# Minibinder design against a tRNA guanosine 2'-O-methyltransferase

The binder covered a surface of loops and neighbouring helices on tRNA (guanosine(18)-2'-O)-methyltransferase from Bacteria candidate phyla. This surface mixed basic side chains with hydrophobic patches and exposed backbone. All structures and binding effects described here were computed, and none was measured.

Target sequence: MKQRSIKENIKIKGGLRKIKSDYKSDVFLVLDNIRSMYNVGAIFRSAEGARVRRVYLCGITPTPPREKIFKTSLGAVDFVDWEYRKNTVEAIEELKQSGVQIVALEQTNQSVNYKKANYKKPVAIVVGHELKGISSQVLELCDLSVEIPMFGRANSLNVSTSTTVVLYEVLDRLTN

Starting 75-residue minibinder: EEKMDLNGKEYTFAEVNRLFGMDFESVEEAEEFIRQFEEFLRSQGRDPGRYDYDLDDDDFNDAYDEFLEYLRRNR

Each round modified the baseline, the best design up to that point, and was compared with it.

## 1. F33Y/R75K

This pair ranked higher and became the baseline. Binder position 33, in helix 2, only grazed target Leu131 with either ring. At the binder's C-terminus, Arg75 had hydrogen-bonded to target Leu131 and Asn155, whereas Lys75 just brushed Asn155. Binder Arg72 also lost its bond to the target's Leu157 backbone. The contacts did not explain the gain.

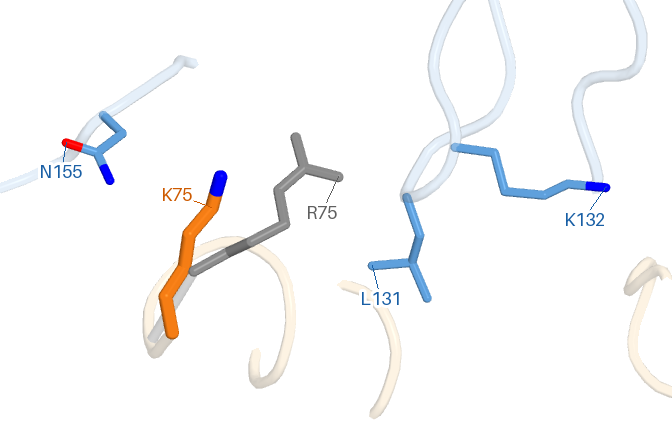
R75K near target Leu131, Lys132 and Asn155, with the old side chain gray, the new one orange and target residues blue. In every panel, a dashed line is a polar contact in that particular model; only those that persist from model to model count as bonds in the text.

## 2. G21D/E69D/L71T

These substitutions were predicted to diminish binding sharply, and no reliable pose emerged. In the baseline, the binder's loop residue Gly21 had made a backbone hydrogen bond to target His129. In helix 3, Glu69 had grazed target Asn158 and Leu71 had packed against target Leu131. Any of the changes could have contributed.

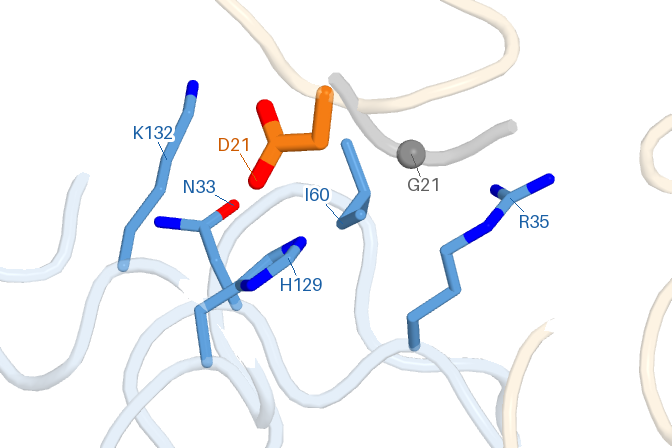
G21D with target Asn33, Arg35, Ile60, His129 and Lys132.

## 3. G21D

Alone, G21D underperformed in silico, though less severely. Binder Asp21 gained a salt bridge to target Arg35 and packed on Ile60, but its backbone bond moved from His129 to Lys132. Binder Asp23 lost its salt bridge to target Lys132, while Asp58 gained one to target Lys68. Adding a side chain probably disturbed the loop's fit.

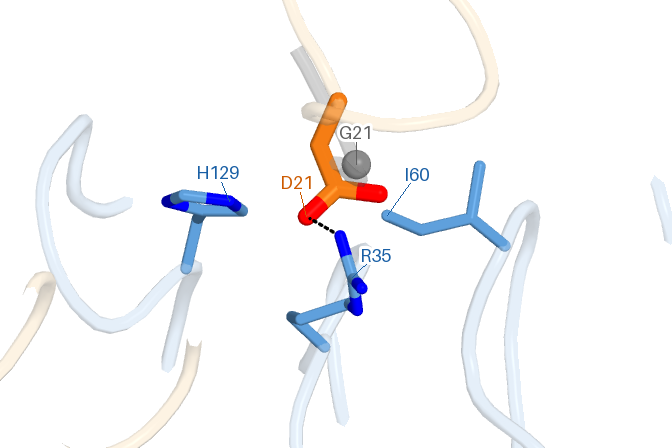
G21D with target Arg35, Ile60 and His129.

## 4. L19R

L19R was expected to reduce affinity. This helix 1 position kept its backbone hydrogen bond to target Arg35, so the contacts offered no explanation. A positive charge may have been unwelcome near this basic surface.

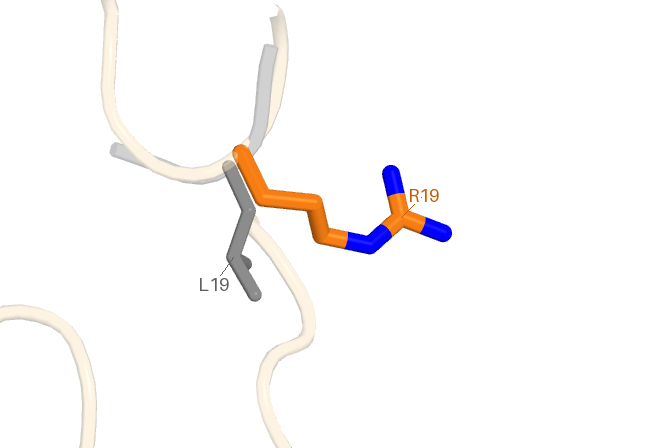
L19R, with no target residue close enough to draw.

## 5. L19F/L55P

The combination ranked lower. Binder Phe19 preserved the backbone bond to target Arg35. In the loop before helix 3, Leu55 had lightly touched target Arg35, Met37 and Arg66, while Pro55 reached only Met37. Proline may have constrained the loop, but its effect was not separated from that of Phe19.

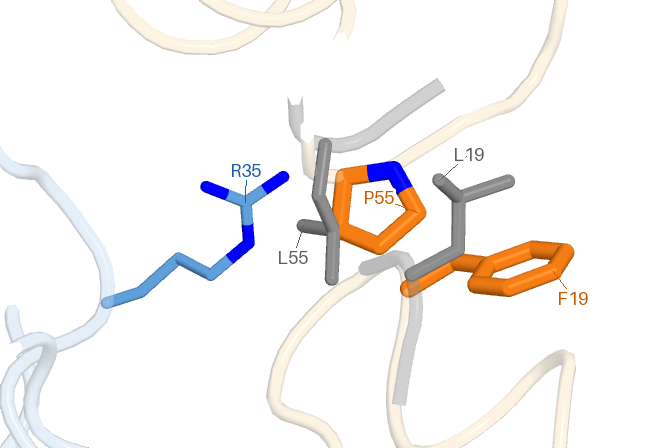
L55P and L19F with target Arg35.

## 6. D52V/L55R/D57S

This set outperformed the baseline in silico and replaced it. Binder loop positions 52 and 57 had no stable target contact before or after. Arg55 went beyond leucine's glancing contacts, packing against target Arg35 despite their like charges and hydrogen-bonding to the backbones of Arg35 and Ile60. Those bonds were a plausible source of the gain, although removing the aspartates may also have mattered.

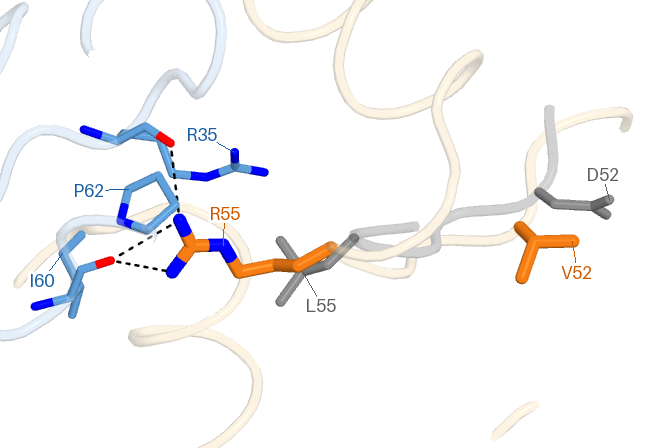
L55R and D52V with target Arg35, Ile60 and Pro62.

## 7. R55E/L68I/R72M

These substitutions were predicted to be harmful. Binder Glu55 traded arginine's contacts for a backbone bond to target Arg66. In helix 3, Leu68 had packed on target Arg35 and Glu130, and Arg72 had bonded to target Ser156 and packed on Leu157 and Asn158. Both replacements settled against target Leu131 instead. Neither glutamate nor methionine could donate arginine's side-chain hydrogen bonds, a likely cost.

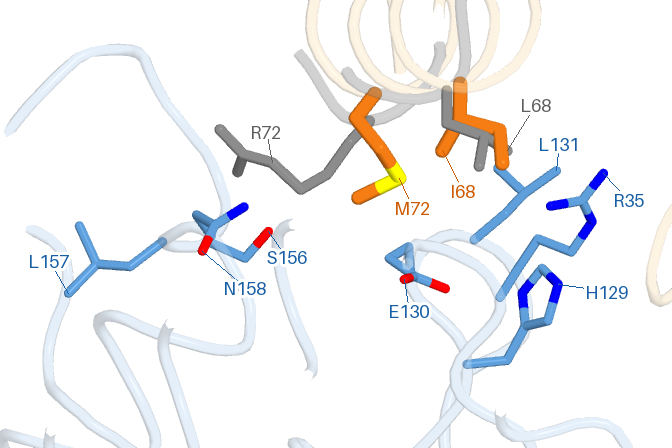
R72M and L68I with target Arg35, His129, Glu130, Leu131, Ser156, Leu157 and Asn158.

## 8. D56V/L71Y/R72S

This design ranked far lower. Binder Val56 could not keep aspartate's salt bridge to target Arg66, and Ser72 gave up the Ser156 bonds, merely skimming target Glu130 and Leu131. Tyr71 packed on Leu131 as leucine had. Binder Arg55 and Lys75 also lost bonds to the target's Arg35 and Leu131 backbones, respectively. New packing by binder Tyr33 and Asp65 apparently could not offset these polar losses.

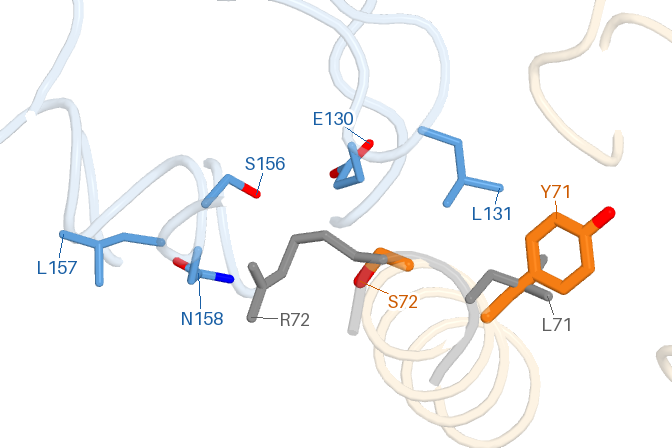
R72S and L71Y with target Glu130, Leu131, Ser156, Leu157 and Asn158.

## 9. G21Q

G21Q was expected to reduce affinity greatly and left no dependable pose. The baseline's Gly21 had bonded through its backbone to target His129 and Lys132. With both acidic and neutral replacements faring worse, the loop probably needed glycine's small size or conformational freedom.

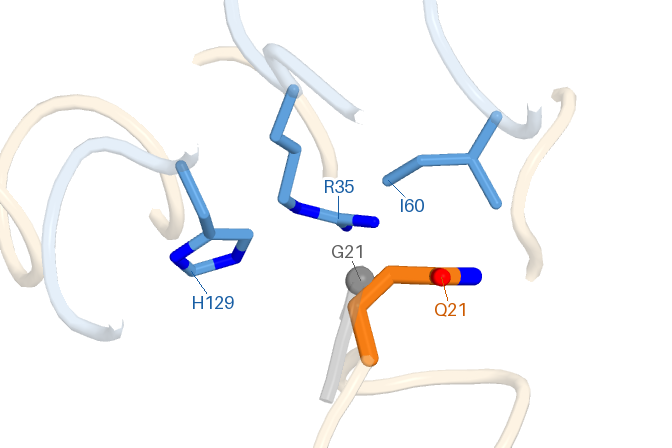
G21Q with target Arg35, Ile60 and His129.

## 10. L19M

L19M was predicted to be harmless, and the baseline stayed. Binder Met19 retained the backbone bond to target Arg35. Alongside the arginine and phenylalanine results, this suggested that a flexible, nonpolar side chain suited the position.

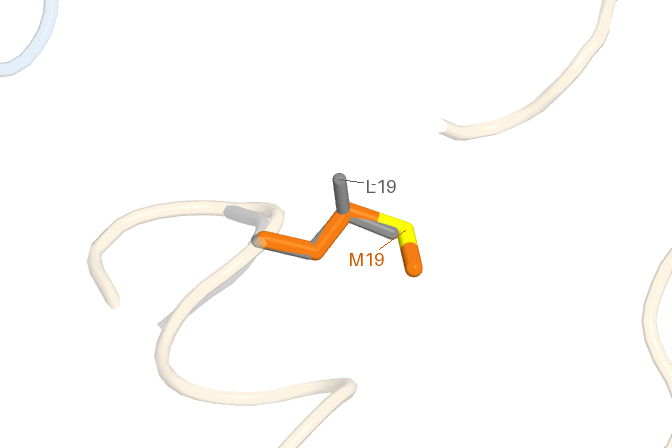
L19M, with no target residue within drawing range.

## 11. R72Q

R72Q was predicted to diminish binding. Binder Gln72 bonded to the target's Glu130 backbone instead of engaging Ser156, Leu157 and Asn158. This isolated substitution suggested that polarity alone was insufficient and that arginine's reach and guanidinium group mattered.

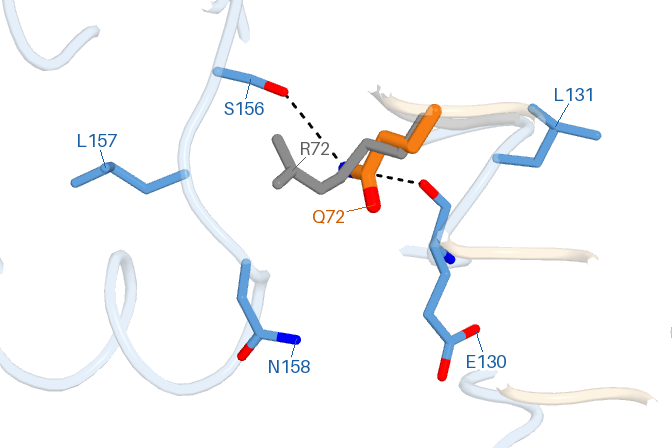
R72Q with target Glu130, Leu131, Ser156, Leu157 and Asn158.

## 12. Y64E/K75W

The pair underperformed badly in silico, without a trustworthy pose. Binder Tyr64, in helix 3, had packed on target Arg35, and Lys75 had bonded to target Leu131 and Asn155. Losing the aromatic surface or crowding the terminus could each have been responsible.

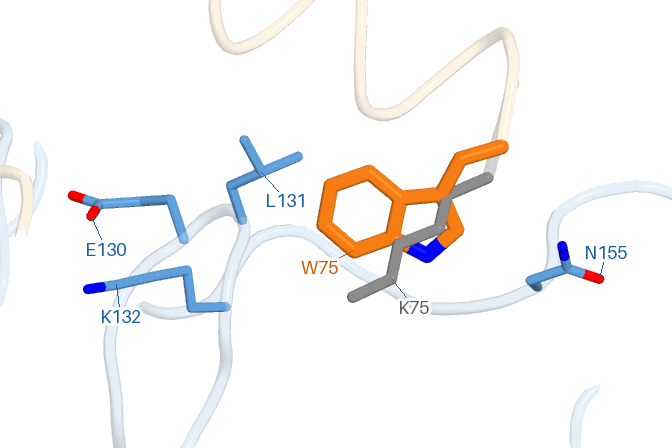
K75W with target Glu130, Leu131, Lys132 and Asn155.

## 13. D56W/D62W

These substitutions were predicted to be very harmful. Binder Asp56 and Asp62 had formed salt bridges with target Arg66 and Lys68, respectively. Trp56 packed on target Met37, Pro62 and Arg66, and Trp62 on Lys68. Bulk seemed a poor replacement for charge pairing on this basic patch.

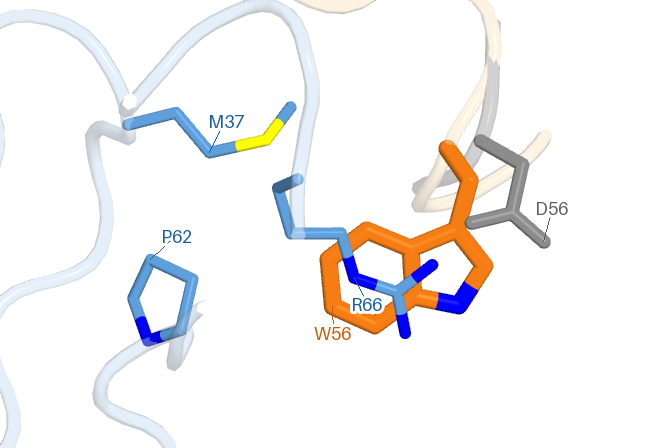
D56W with target Met37, Pro62 and Arg66.

## 14. R18Y

R18Y was predicted to boost binding and became the baseline. In binder helix 1, Arg18 had made no lasting target contact, whereas Tyr18 packed on target Ile60. Covering that hydrophobic side chain, and perhaps shedding a positive charge, apparently outweighed the loss of binder Arg55's bond to the target's Arg35 backbone.

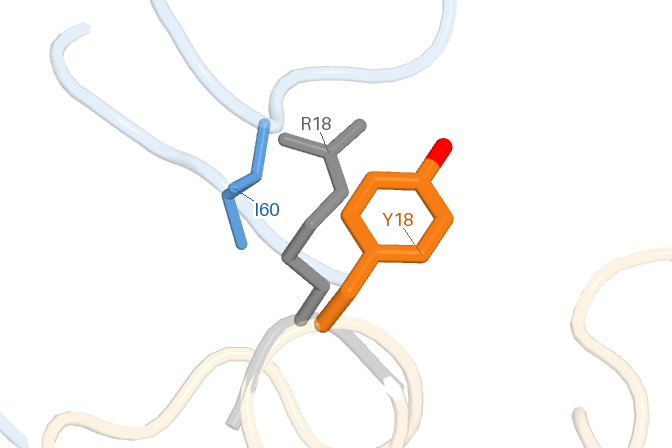
R18Y with target Ile60.

## 15. D56E

D56E ranked about level and was not carried forward. Binder Glu56 kept the salt bridge to target Arg66, suggesting that charge mattered more than exact length.

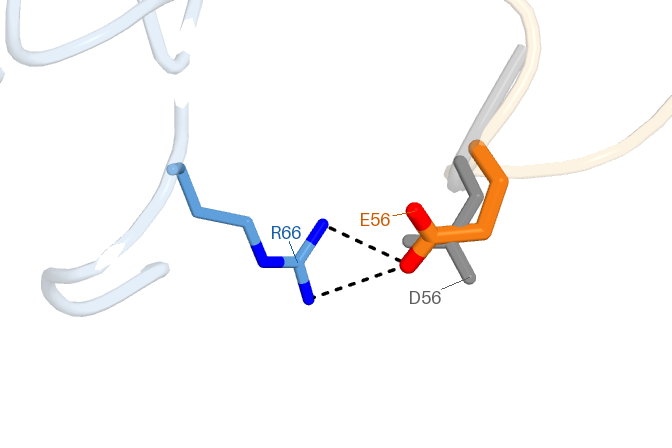
D56E with target Arg66.

## 16. R55P

R55P ranked much lower. Binder Arg55 had packed on target Arg35 and bonded to the Ile60 backbone, while Pro55 only brushed target Met37 and Arg66. Binder Tyr18 also lost its packing on Ile60, and Gly21 its bond to target Lys132. Lost arginine contacts and a stiffer loop may together have unsettled neighbouring interactions.

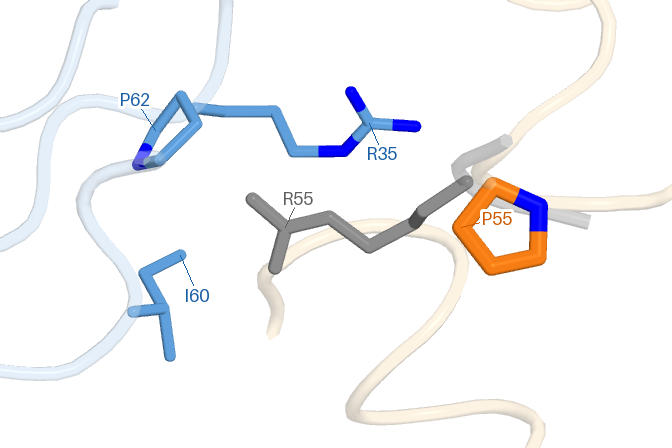
R55P with target Arg35, Ile60 and Pro62.

## 17. V16T

V16T was predicted to be neutral and was not kept. Neither side chain at this binder helix 1 position made persistent contact with the target.

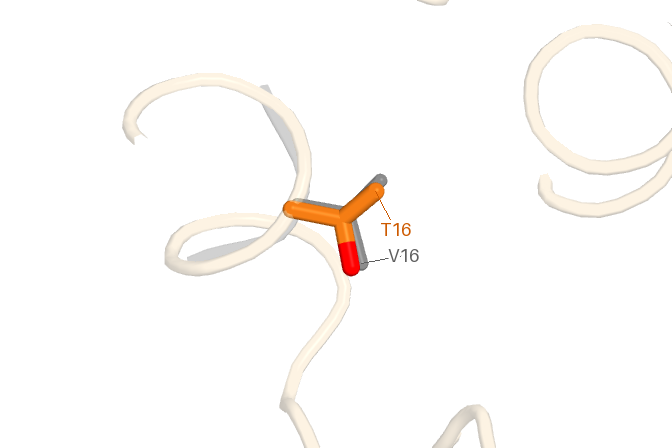
V16T, with no target residue near enough to show.

## 18. V16T/R46K

This pair performed much like the baseline in silico, leaving it in place. Binder position 16 and loop position 46 lacked stable target contacts before and after, consistent with tolerance of conservative changes away from the interface.

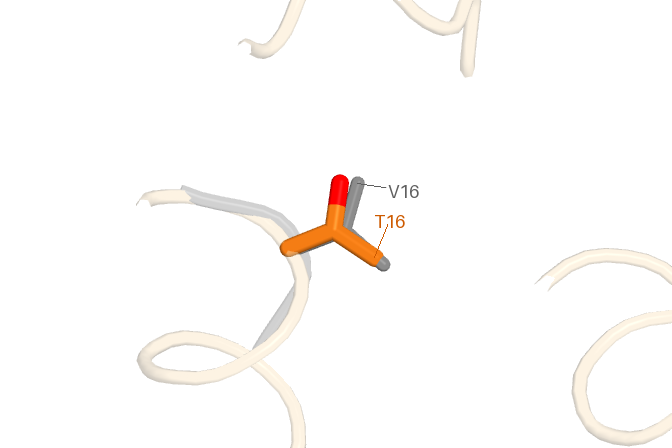
V16T, with no target residue close enough to appear.

## What the target favored

The best design came from round 14 and carried R18Y/F33Y/D52V/L55R/D57S/R75K. It ranked far higher than the start and had a confidently predicted interface.

Final sequence: EEKMDLNGKEYTFAEVNYLFGMDFESVEEAEEYIRQFEEFLRSQGRDPGRYVYDRDSDDFNDAYDEFLEYLRRNK

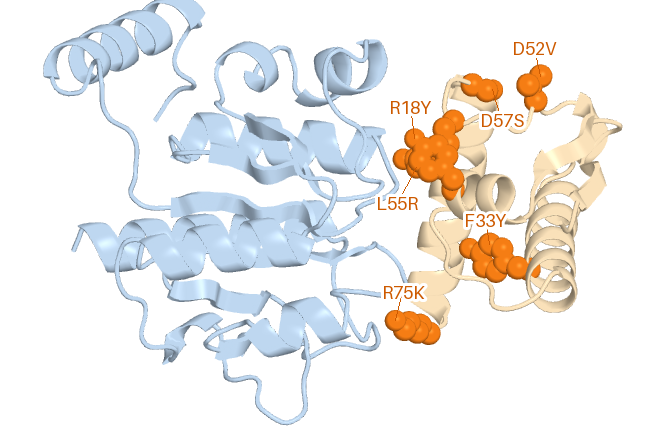
The final complex, with the target pale blue, the binder pale orange and side chains that differ from the start as orange spheres.

The predictions favored a binder that surrounded target Arg35, with packing from Arg55, Tyr64 and Leu68 and hydrogen bonds from Asn61 and the backbone of Leu19 or Met19. Beside it, target Ile60 offered a side chain for binder Tyr18 to cover and a backbone for Arg55 to bond. Single substitutions supported glycine at binder position 21, against target His129 and Lys132, and arginine at 72, reaching target Ser156 through Asn158.

The modelled interface also paired binder acids with target bases: Asp23 with Lys132, Asp or Glu at 56 with Arg66, and Asp62 with Lys68. Binder Asp65 bonded to target Ser36, Leu71 covered target Leu131, and Lys75 bonded to Leu131 and Asn155, though these positions were not tested alone.

The predictions argued against a side chain at binder position 21, arginine at 19, proline at 55 and shorter residues at 72. On evidence from combined substitutions only, they also disfavored trading the acids at 56 and 62 for hydrophobic residues, or pairing glutamate at 64 with tryptophan at 75.